The starting design is a nanobody directed at a helix-turn-helix domain-containing protein from Sphingomonadales. All structures and outcomes here come from computer prediction rather than measurement, and real binding may differ.

Target: MPPRSGHPLHEANLPEPISMRINDACRFTGISRSTLYLLIASGDIEIIKLGASTLVVTESLRRFVNEKRRRAS

Starting design: QVQLQESGGGLVQAGGSLRLSCTVSGRSISSLDVGWFRQAAGKGREFVAAMLVFAGGAYHTDSVKGRFTISKDSAKNTMYLQMNSLKPEDTAVYYCAHYDLNISFSGLRNVSNWGQGTQVTVSS

The predicted pose of the binder on its target:
């Protein structure tokens, strides 16, 4: 979900999160939890295990969405 | 680093069944994220099924749901892929895989290492 103000796309001043929790990744992309796990298993989406935490790599989400957008055209 | 060895491939008629095995050495399979991929002639390696400890379950690609079942046997340190209702389209080399979910090493992200593969051929 984008911020309330503007689109901080690839802005230089505010870093986007490097990673996010599974639930946040689902909200960020609109992808269901089960589908996200399938994409992790297939290798389309990357994660980092940090102790008990599982974090989704933000760049992998953007790359996945970009690949889907490019192929739709 | 774990080592993986597949077995159980072969020739089978359409509608038949096979069970693939992947024996793991180096670490206990009960704590590992593991899965199966396959590669048909002339195609890239594609995901089939996985058991992900962190996600608490088994995951199967849509084309094999209801026909293939992934499982583990901790006593034998072995993962299985039970393949039922086999179709000619299932013909491929099947690879077992270990996910190192902290590091991506390959073009198939999250998979750190592979077995050597076992051929499954389904005749019509």
């Amino acid at each position: 979900m984008p911020p309330r103000s503007g689109h901080p796309l690839h802005e230089a001043n505010l870093p986007e999160p490097i990673s996010m929790r599974i639930n946040d990744a689902c909200r960020f992309t609109g992808i269901s939890r089960s589908t996200l796990y399938l994409l992790i298993a297939s290798g389309d989406i990357e994660i980092i295990k940090l102790g008990a935490s599982t974090l989704v790599v933000t760049e992998s989400l953007r790359r996945f969405v970009n690949e889907k957008r490019r192929r739709a055209s | 680093q774990v080592q993986l060895q597949e077995s159980g491939g072969g020739l089978v008629q359409a509608g038949g069944s096979l069970r693939l095995s992947c024996t793991v050495s180096g670490r206990s399979i009960s704590s590992l994220d593991v899965g199966w991929f396959r590669q048909a002639a002339g195609k890239g390696r594609e995901f089939v099924a996985a058991m992900l400890v962190f996600a608490g379950g088994a995951y199967h690609t849509d084309s094999v749901k209801g026909r293939f079942t992934i499982s583990k046997d901790s006593a034998k340190n072995t993962m299985y892929l039970q393949m039922n209702s086999l179709k000619p389209e299932d013909t491929a080399v099947y690879y077992c895989a270990h996910y190192d979910l902290n590091i991506s090493f390959s073009g198939l992200r999250n998979v750190s290492n592979w077995g050597q593969g076992t051929q499954v051929t389904v005749s019509s």

Residues are numbered sequentially along each chain, not by an antibody scheme. The binder's framework Phe47 and its CDR2 residues Phe54, Ala55 and Tyr59 cover a target helix running through Tyr37, Leu38, Ala41 and Ser42. Phe54 also reaches the target's strands at Ile47, Lys49 and Thr54. From CDR3, Tyr99 and Asn110 hydrogen-bond to the target backbone, Leu101 and Asn102 lie against its Lys49, and Arg109 forms a salt bridge with its Glu46.

Every mutation is in the binder. Each variant is built on and compared with the baseline, the best design so far.

## Variant 1: I103S+F105Y+L108G

In CDR3, Ile103 and Phe105 make no lasting contact, and Leu108 grazes target Ser42. Is this variant predicted to bind more tightly than the starting design?

Result: Yes, and it becomes the baseline. Ser103 brushes target Lys49, Gly108 brushes target Glu46, and Tyr105 stays clear. Binder Arg109 loses its salt bridge but also leaves the like-charged target Arg63. Such marginal contacts do not explain the gain.

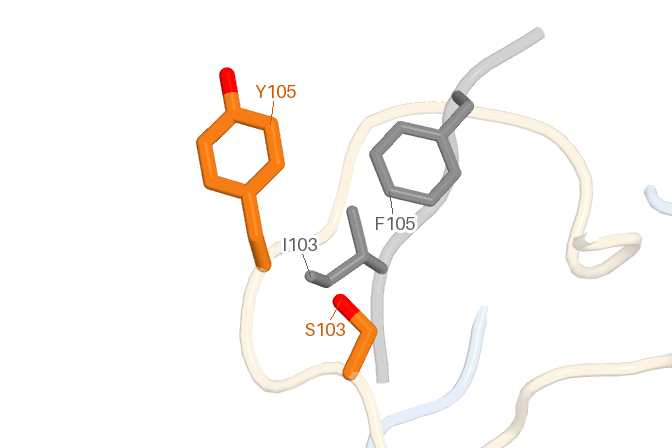
I103S+F105Y, with no target residue near enough to draw; close-ups show old side chains gray, new ones orange and target residues blue. Throughout, dashed lines are the polar contacts of just the one model drawn; some don't hold up in repeat predictions, and the text doesn't count them.

## Variant 2: L52Y+G107Y+N110F

Leu52 in CDR2 grazes target Tyr37 and Ala41. In CDR3, Gly107 has no stable contact, while Asn110 hydrogen-bonds to the backbone of target Ile40 and Ile45. How does predicted binding compare with the baseline?

Result: It is far worse, and no reliable complex emerges. Phenylalanine cannot make the asparagine's side-chain hydrogen bonds, a plausible cause, though either new tyrosine could also crowd the fit.

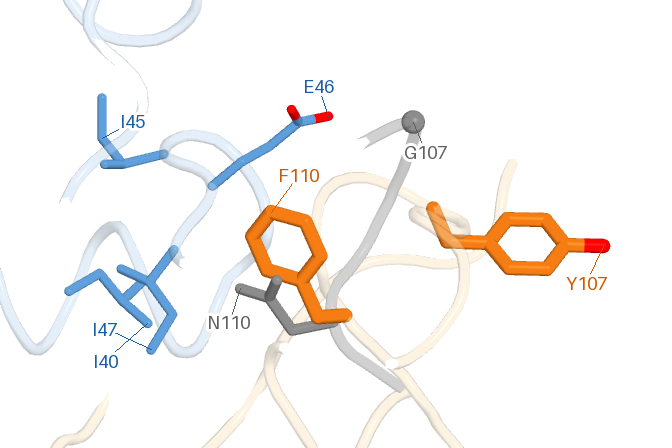
N110F+G107Y beside target Ile40, Ile45, Glu46 and Ile47.

## Variant 3: L52Y+F54V+G108T

Phe54 rests against target Tyr37, Ile40, Ile47 and Thr54, whereas Leu52 and Gly108 make only glancing contacts. Is this variant expected to be a weaker or stronger partner?

Result: Much weaker, it appears, with no dependable placement. Valine may be too short to span helix and strands. However, L52Y is shared with the previous variant and could be responsible.

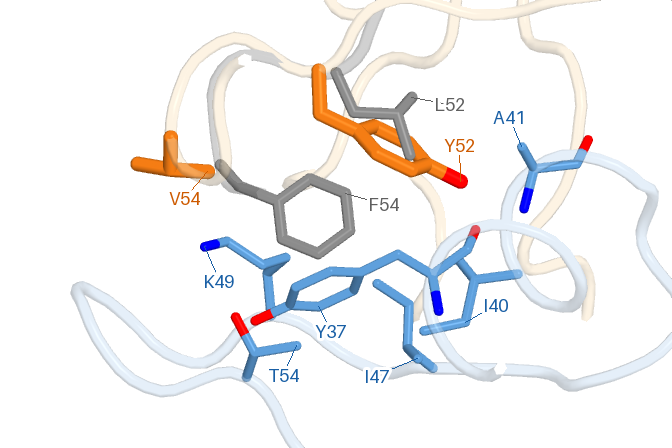
F54V+L52Y with target Tyr37, Ile40, Ala41, Ile47, Lys49 and Thr54.

## Variant 4: Y59Q

Tyr59 in CDR2 lies on the target helix at Tyr37 and Leu38. Is glutamine here bad news for predicted binding?

Result: Yes, the variant does worse. Gln59 still meets target Tyr37 but loses Leu38. A flexible, polar side chain probably covers this hydrophobic surface less well than a flat ring.

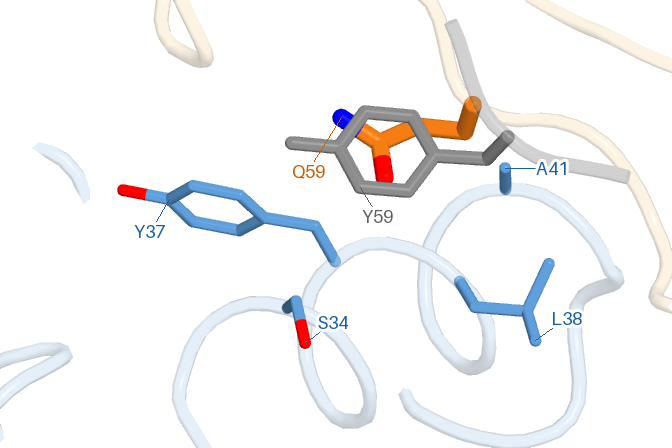
Y59Q beside target Ser34, Tyr37, Leu38 and Ala41.

## Variant 5: S103A+S104R+S106T

Of these CDR3 serines, Ser103 skims target Lys49, Ser104 skims target Ile48, and Ser106 has no regular partner. True or false: the mutations are predicted to cost some binding.

Result: False; modelled binding is about the same, and the baseline stays. None of the new residues keeps a contact, suggesting that this stretch contributes little directly.

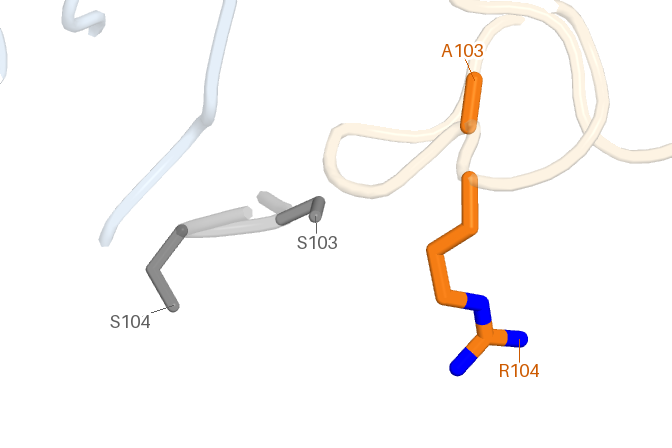
S103A+S104R, with no target residue close enough to be drawn.

## Variant 6: Y99H+L101F+N102D

Tyr99 sits on target Ala41 and hydrogen-bonds to its backbone. Leu101 lies against target Ile47 and Lys49, pairing backbones with the latter, and Asn102 also touches Lys49. After these mutations, how well is the binder expected to bind?

Result: Probably far less well, since no trustworthy complex forms. Histidine may fall short of the backbone that tyrosine reaches, or phenylalanine may crowd the strand.

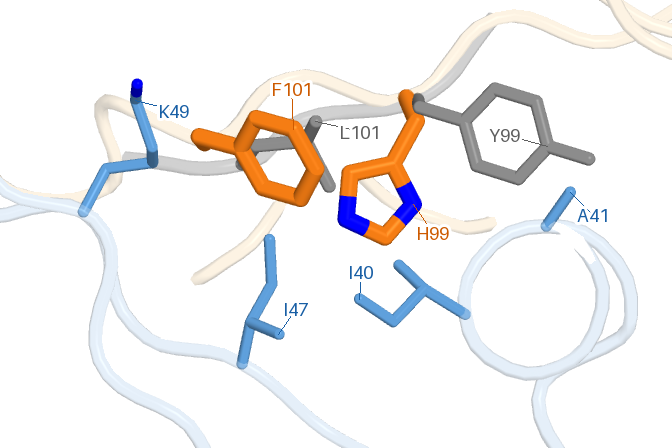
L101F+Y99H near target Ile40, Ala41, Ile47 and Lys49.

## Variant 7: Y59A+S106K+G108D

Tyr59 covers target Tyr37 and Leu38, Ser106 is unengaged, and Gly108 brushes target Glu46. Does the variant bind more tightly in the prediction?

Result: No; computed binding is weaker. Ala59 keeps only target Leu38, Lys106 just reaches target Glu46, and Asp108 has no contact. Binder Leu101 also stops packing against target Lys49. Losing the ring at 59 is a likely contributor, as with Y59Q.

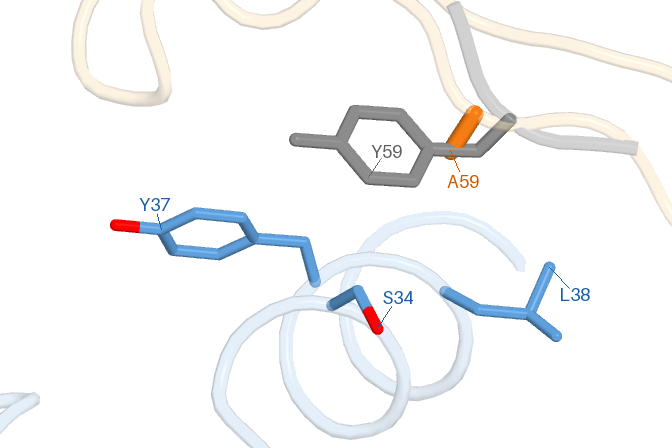
Y59A beside target Ser34, Tyr37 and Leu38.

## Variant 8: Y99L+S106V+G108A

Tyr99 holds target Ala41 by packing and a hydrogen bond, while Ser106 and Gly108 touch little or nothing. How does modelled binding compare with the baseline?

Result: It is far worse, and the binder cannot be placed with confidence. Leucine lacks both ring and hydroxyl, making Y99L the leading suspect, although it is not tested alone.

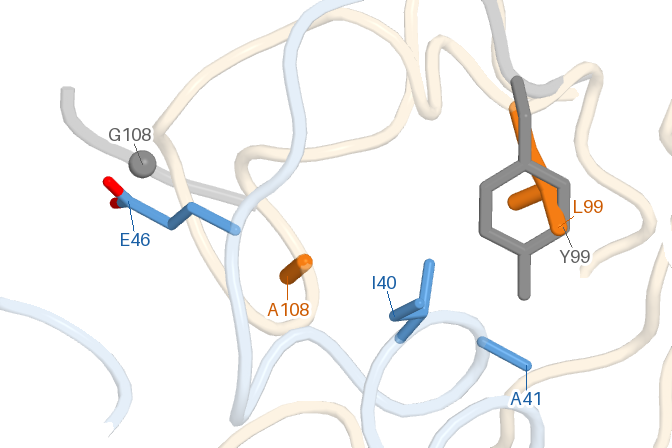
Y99L+G108A with target Ile40, Ala41 and Glu46.

## Variant 9: Y99G+L101P+S103I

Tyr99 bonds to target Ala41, Leu101 pairs its backbone with target Lys49, and Ser103 grazes that lysine. Is the predicted partnership weaker or stronger?

Result: Far weaker, it appears, without a credible binding arrangement. Glycine removes the side chain at 99, and proline stiffens the loop and has no backbone NH to donate. Either could be enough.

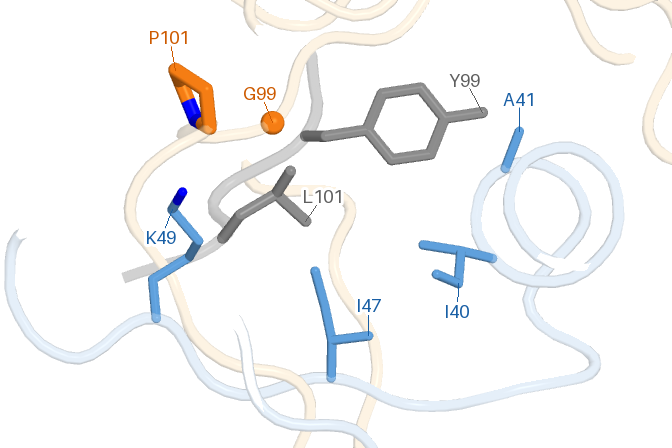
L101P+Y99G near target Ile40, Ala41, Ile47 and Lys49.

## Variant 10: L101S

Leu101 lies along the target strand at Ile47 and Lys49, with a backbone hydrogen bond to Lys49. Is serine here bad news for predicted binding?

Result: No, it is good news, and L101S joins the baseline. Ser101 only brushes target Ile48 and Lys49, but binder Tyr99 gains a backbone hydrogen bond to Lys49. A smaller side chain may let CDR3 settle better against the strand.

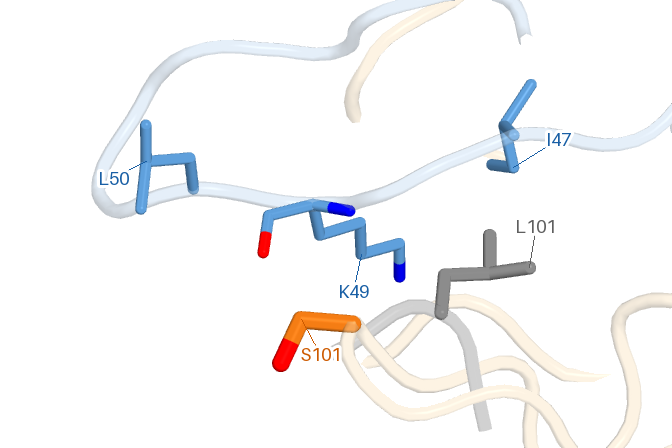
L101S beside target Ile47, Lys49 and Leu50.

## Variant 11: A55F+Y59R+N110D

Ala55 and Tyr59 both touch target Tyr37, and Tyr59 also meets Leu38. Asn110 now hydrogen-bonds to the backbone of target Ile40, Ile45 and Ile47 and rests against Glu46 and Ile47. True or false: these mutations are expected to cost binding.

Result: True, and the predicted loss is large, leaving no reliable complex. Aspartate cannot donate hydrogen bonds as an amide does, and it brings negative charge near target Glu46. Bulk at 55 and the missing ring at 59 may also hurt.

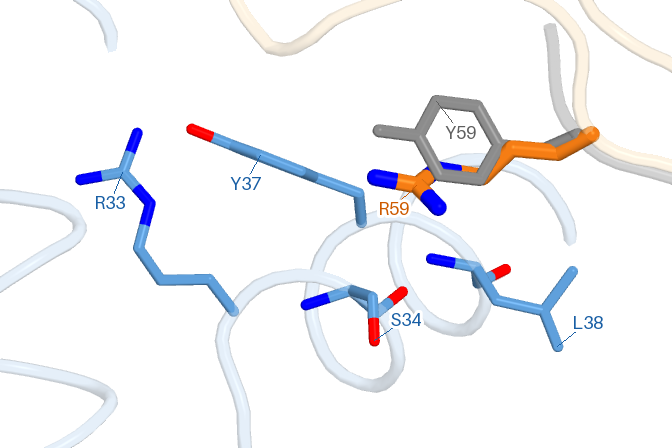
Y59R with target Arg33, Ser34, Tyr37 and Leu38.

## Variant 12: Y99L+S103I+N110Y

Tyr99 bonds to target Ala41 and Lys49, Ser103 skims target Ile47, and Asn110 grips the target backbone around the loop after the helix. How well is this variant expected to bind?

Result: Probably far less well than the baseline; its position is unresolved. Two hydrogen-bonding side chains are replaced together, so their effects cannot be separated.

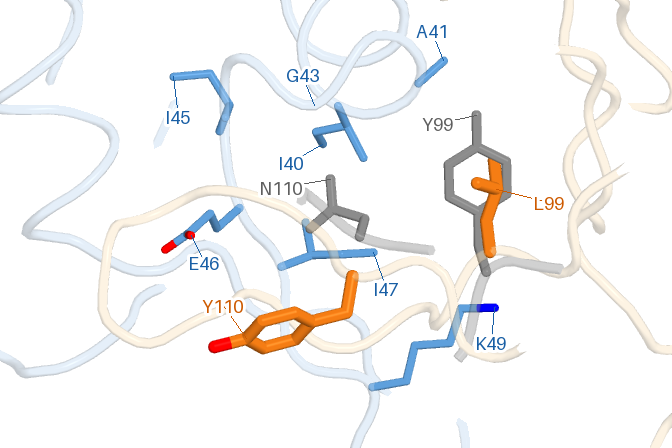
N110Y+Y99L with target Ile40, Ala41, Gly43, Ile45, Glu46, Ile47 and Lys49.

## Variant 13: N102S

In the current baseline, Asn102 of CDR3 has no lasting contact with the target. Is the serine variant predicted to bind more tightly?

Result: Yes, and it is carried forward. Ser102 nestles against target Glu46 and forms a backbone-to-backbone hydrogen bond with target Ile47. The shorter side chain probably allows a closer approach to the strand's edge.

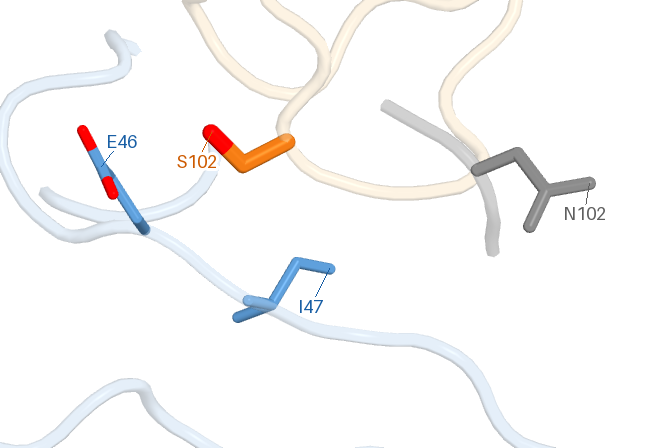
N102S beside target Glu46 and Ile47.

## Variant 14: V53E+Y59F+D100G

Val53 in CDR2 makes no regular contact, Tyr59 covers target Tyr37 and Leu38, and Asp100 in CDR3 grazes target Ile47 and Lys49. How does computed binding compare with the baseline?

Result: It is better, and all three mutations are kept. Phe59 retains target Tyr37, Gly100 brushes target Lys49, and Glu53 stays clear. Binder Phe54 loses target Ile40, and binder Ser101 loses a hydrogen bond to the Lys49 backbone. The contacts do not account for the gain, but the hydroxyl at 59 seems dispensable.

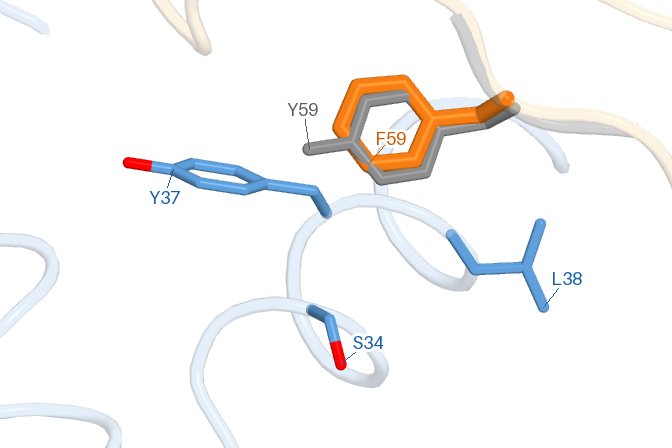
Y59F beside target Ser34, Tyr37 and Leu38.

## Variant 15: S101A

Ser101 now only skims target Lys49. Does alanine make the binder a weaker or stronger predicted partner?

Result: Apparently neither, so serine stays. Ala101 makes the same light contact, suggesting that small size matters more here than the hydroxyl.

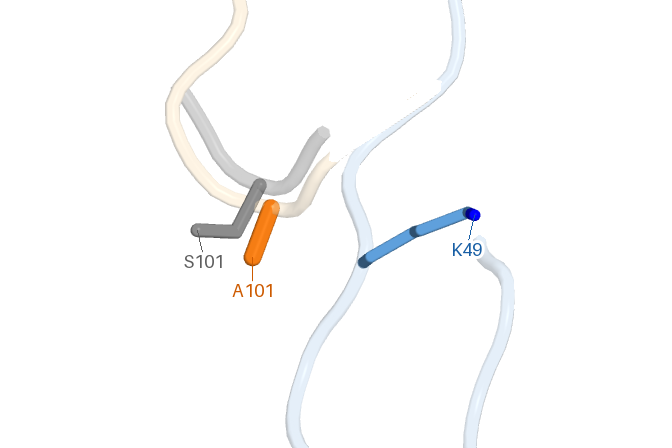
S101A next to target Lys49.

## Variant 16: N110Y

Asn110 hydrogen-bonds to the backbone of target Ile40, Ile45 and Ile47 and packs against Glu46 and Ile47. Is this mutation on its own bad news for predicted binding?

Result: Yes, the variant does far worse. Tyr110 holds no lasting contact at all. This single change isolates the position: a compact amide, able to donate and accept hydrogen bonds, seems to fit where a large ring cannot.

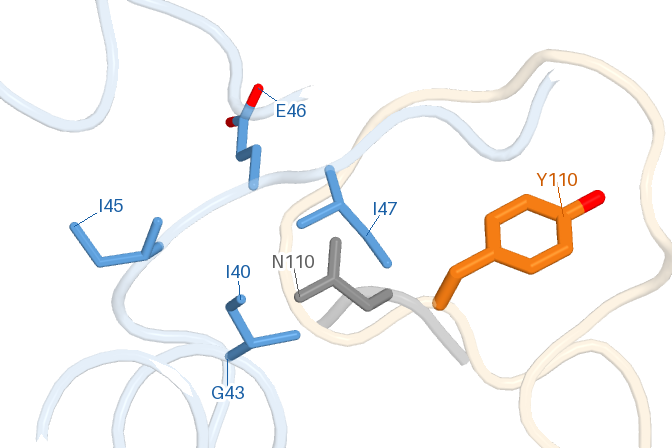
N110Y with target Ile40, Gly43, Ile45, Glu46 and Ile47.

## Variant 17: F54L+R109S+N110H

Phe54 spans target Tyr37, Ile47, Lys49 and Thr54. Arg109 grazes target Ile40 and Gly43, and Asn110 retains its backbone bonds. True or false: the variant is predicted to lose binding.

Result: True, by a wide margin. Leu54 keeps only target Tyr37 and Thr54, and Ser109 has no contact. His110 packs against target Gly43, Glu46 and Ile47 but hydrogen-bonds only to Ile47. The losses at 54 and 110 may both contribute.

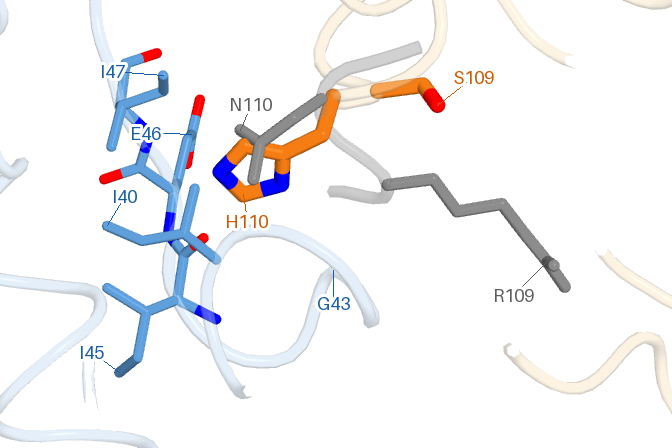
N110H+R109S with target Ile40, Gly43, Ile45, Glu46 and Ile47.

## What the predictions favor

The best design is variant 14, which carries V53E+Y59F+D100G+L101S+N102S+I103S+F105Y+L108G. It is predicted to bind far better than the starting design, with a confidently modelled interface.

Final design: QVQLQESGGGLVQAGGSLRLSCTVSGRSISSLDVGWFRQAAGKGREFVAAMLEFAGGAFHTDSVKGRFTISKDSAKNTMYLQMNSLKPEDTAVYYCAHYGSSSSYSGGRNVSNWGQGTQVTVSS

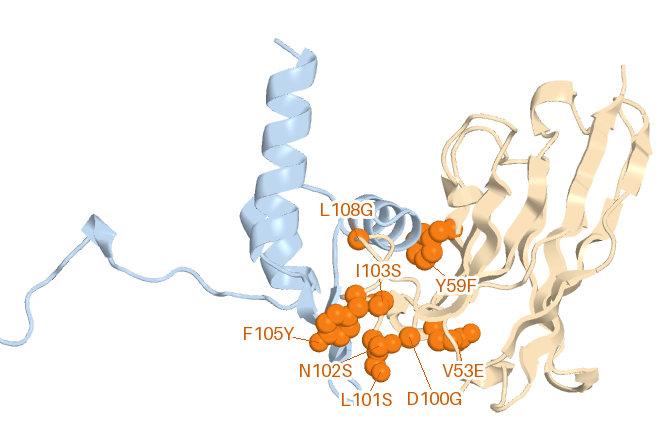
The final complex, with the target pale blue, the binder pale orange and side chains that differ from the start as orange spheres.

The predictions favor a binder that combines aromatic packing with hydrogen bonds to the target's backbone. The clearest requirement is Asn110, whose small, neutral amide suits the site formed by target Ile40, Ile45 and Ile47. Tyr99 at target Ala41 and Phe54 across the helix and strands also look important, although neither is mutated alone. Position 59 appears to want an aromatic ring against target Tyr37. Binder Phe47 and Ala55 complete the helix contact, and Asp33 in CDR1 forms a salt bridge with target Lys49.

Beside the target's strand, small residues are favored: serine or alanine at binder position 101 and serine at 102. Positions 103 to 106 seem more tolerant. The changes to avoid are rings or negative charge at 110, loss of the aromatic side chains at 54, 59 or 99 and, less certainly, tyrosine at 52.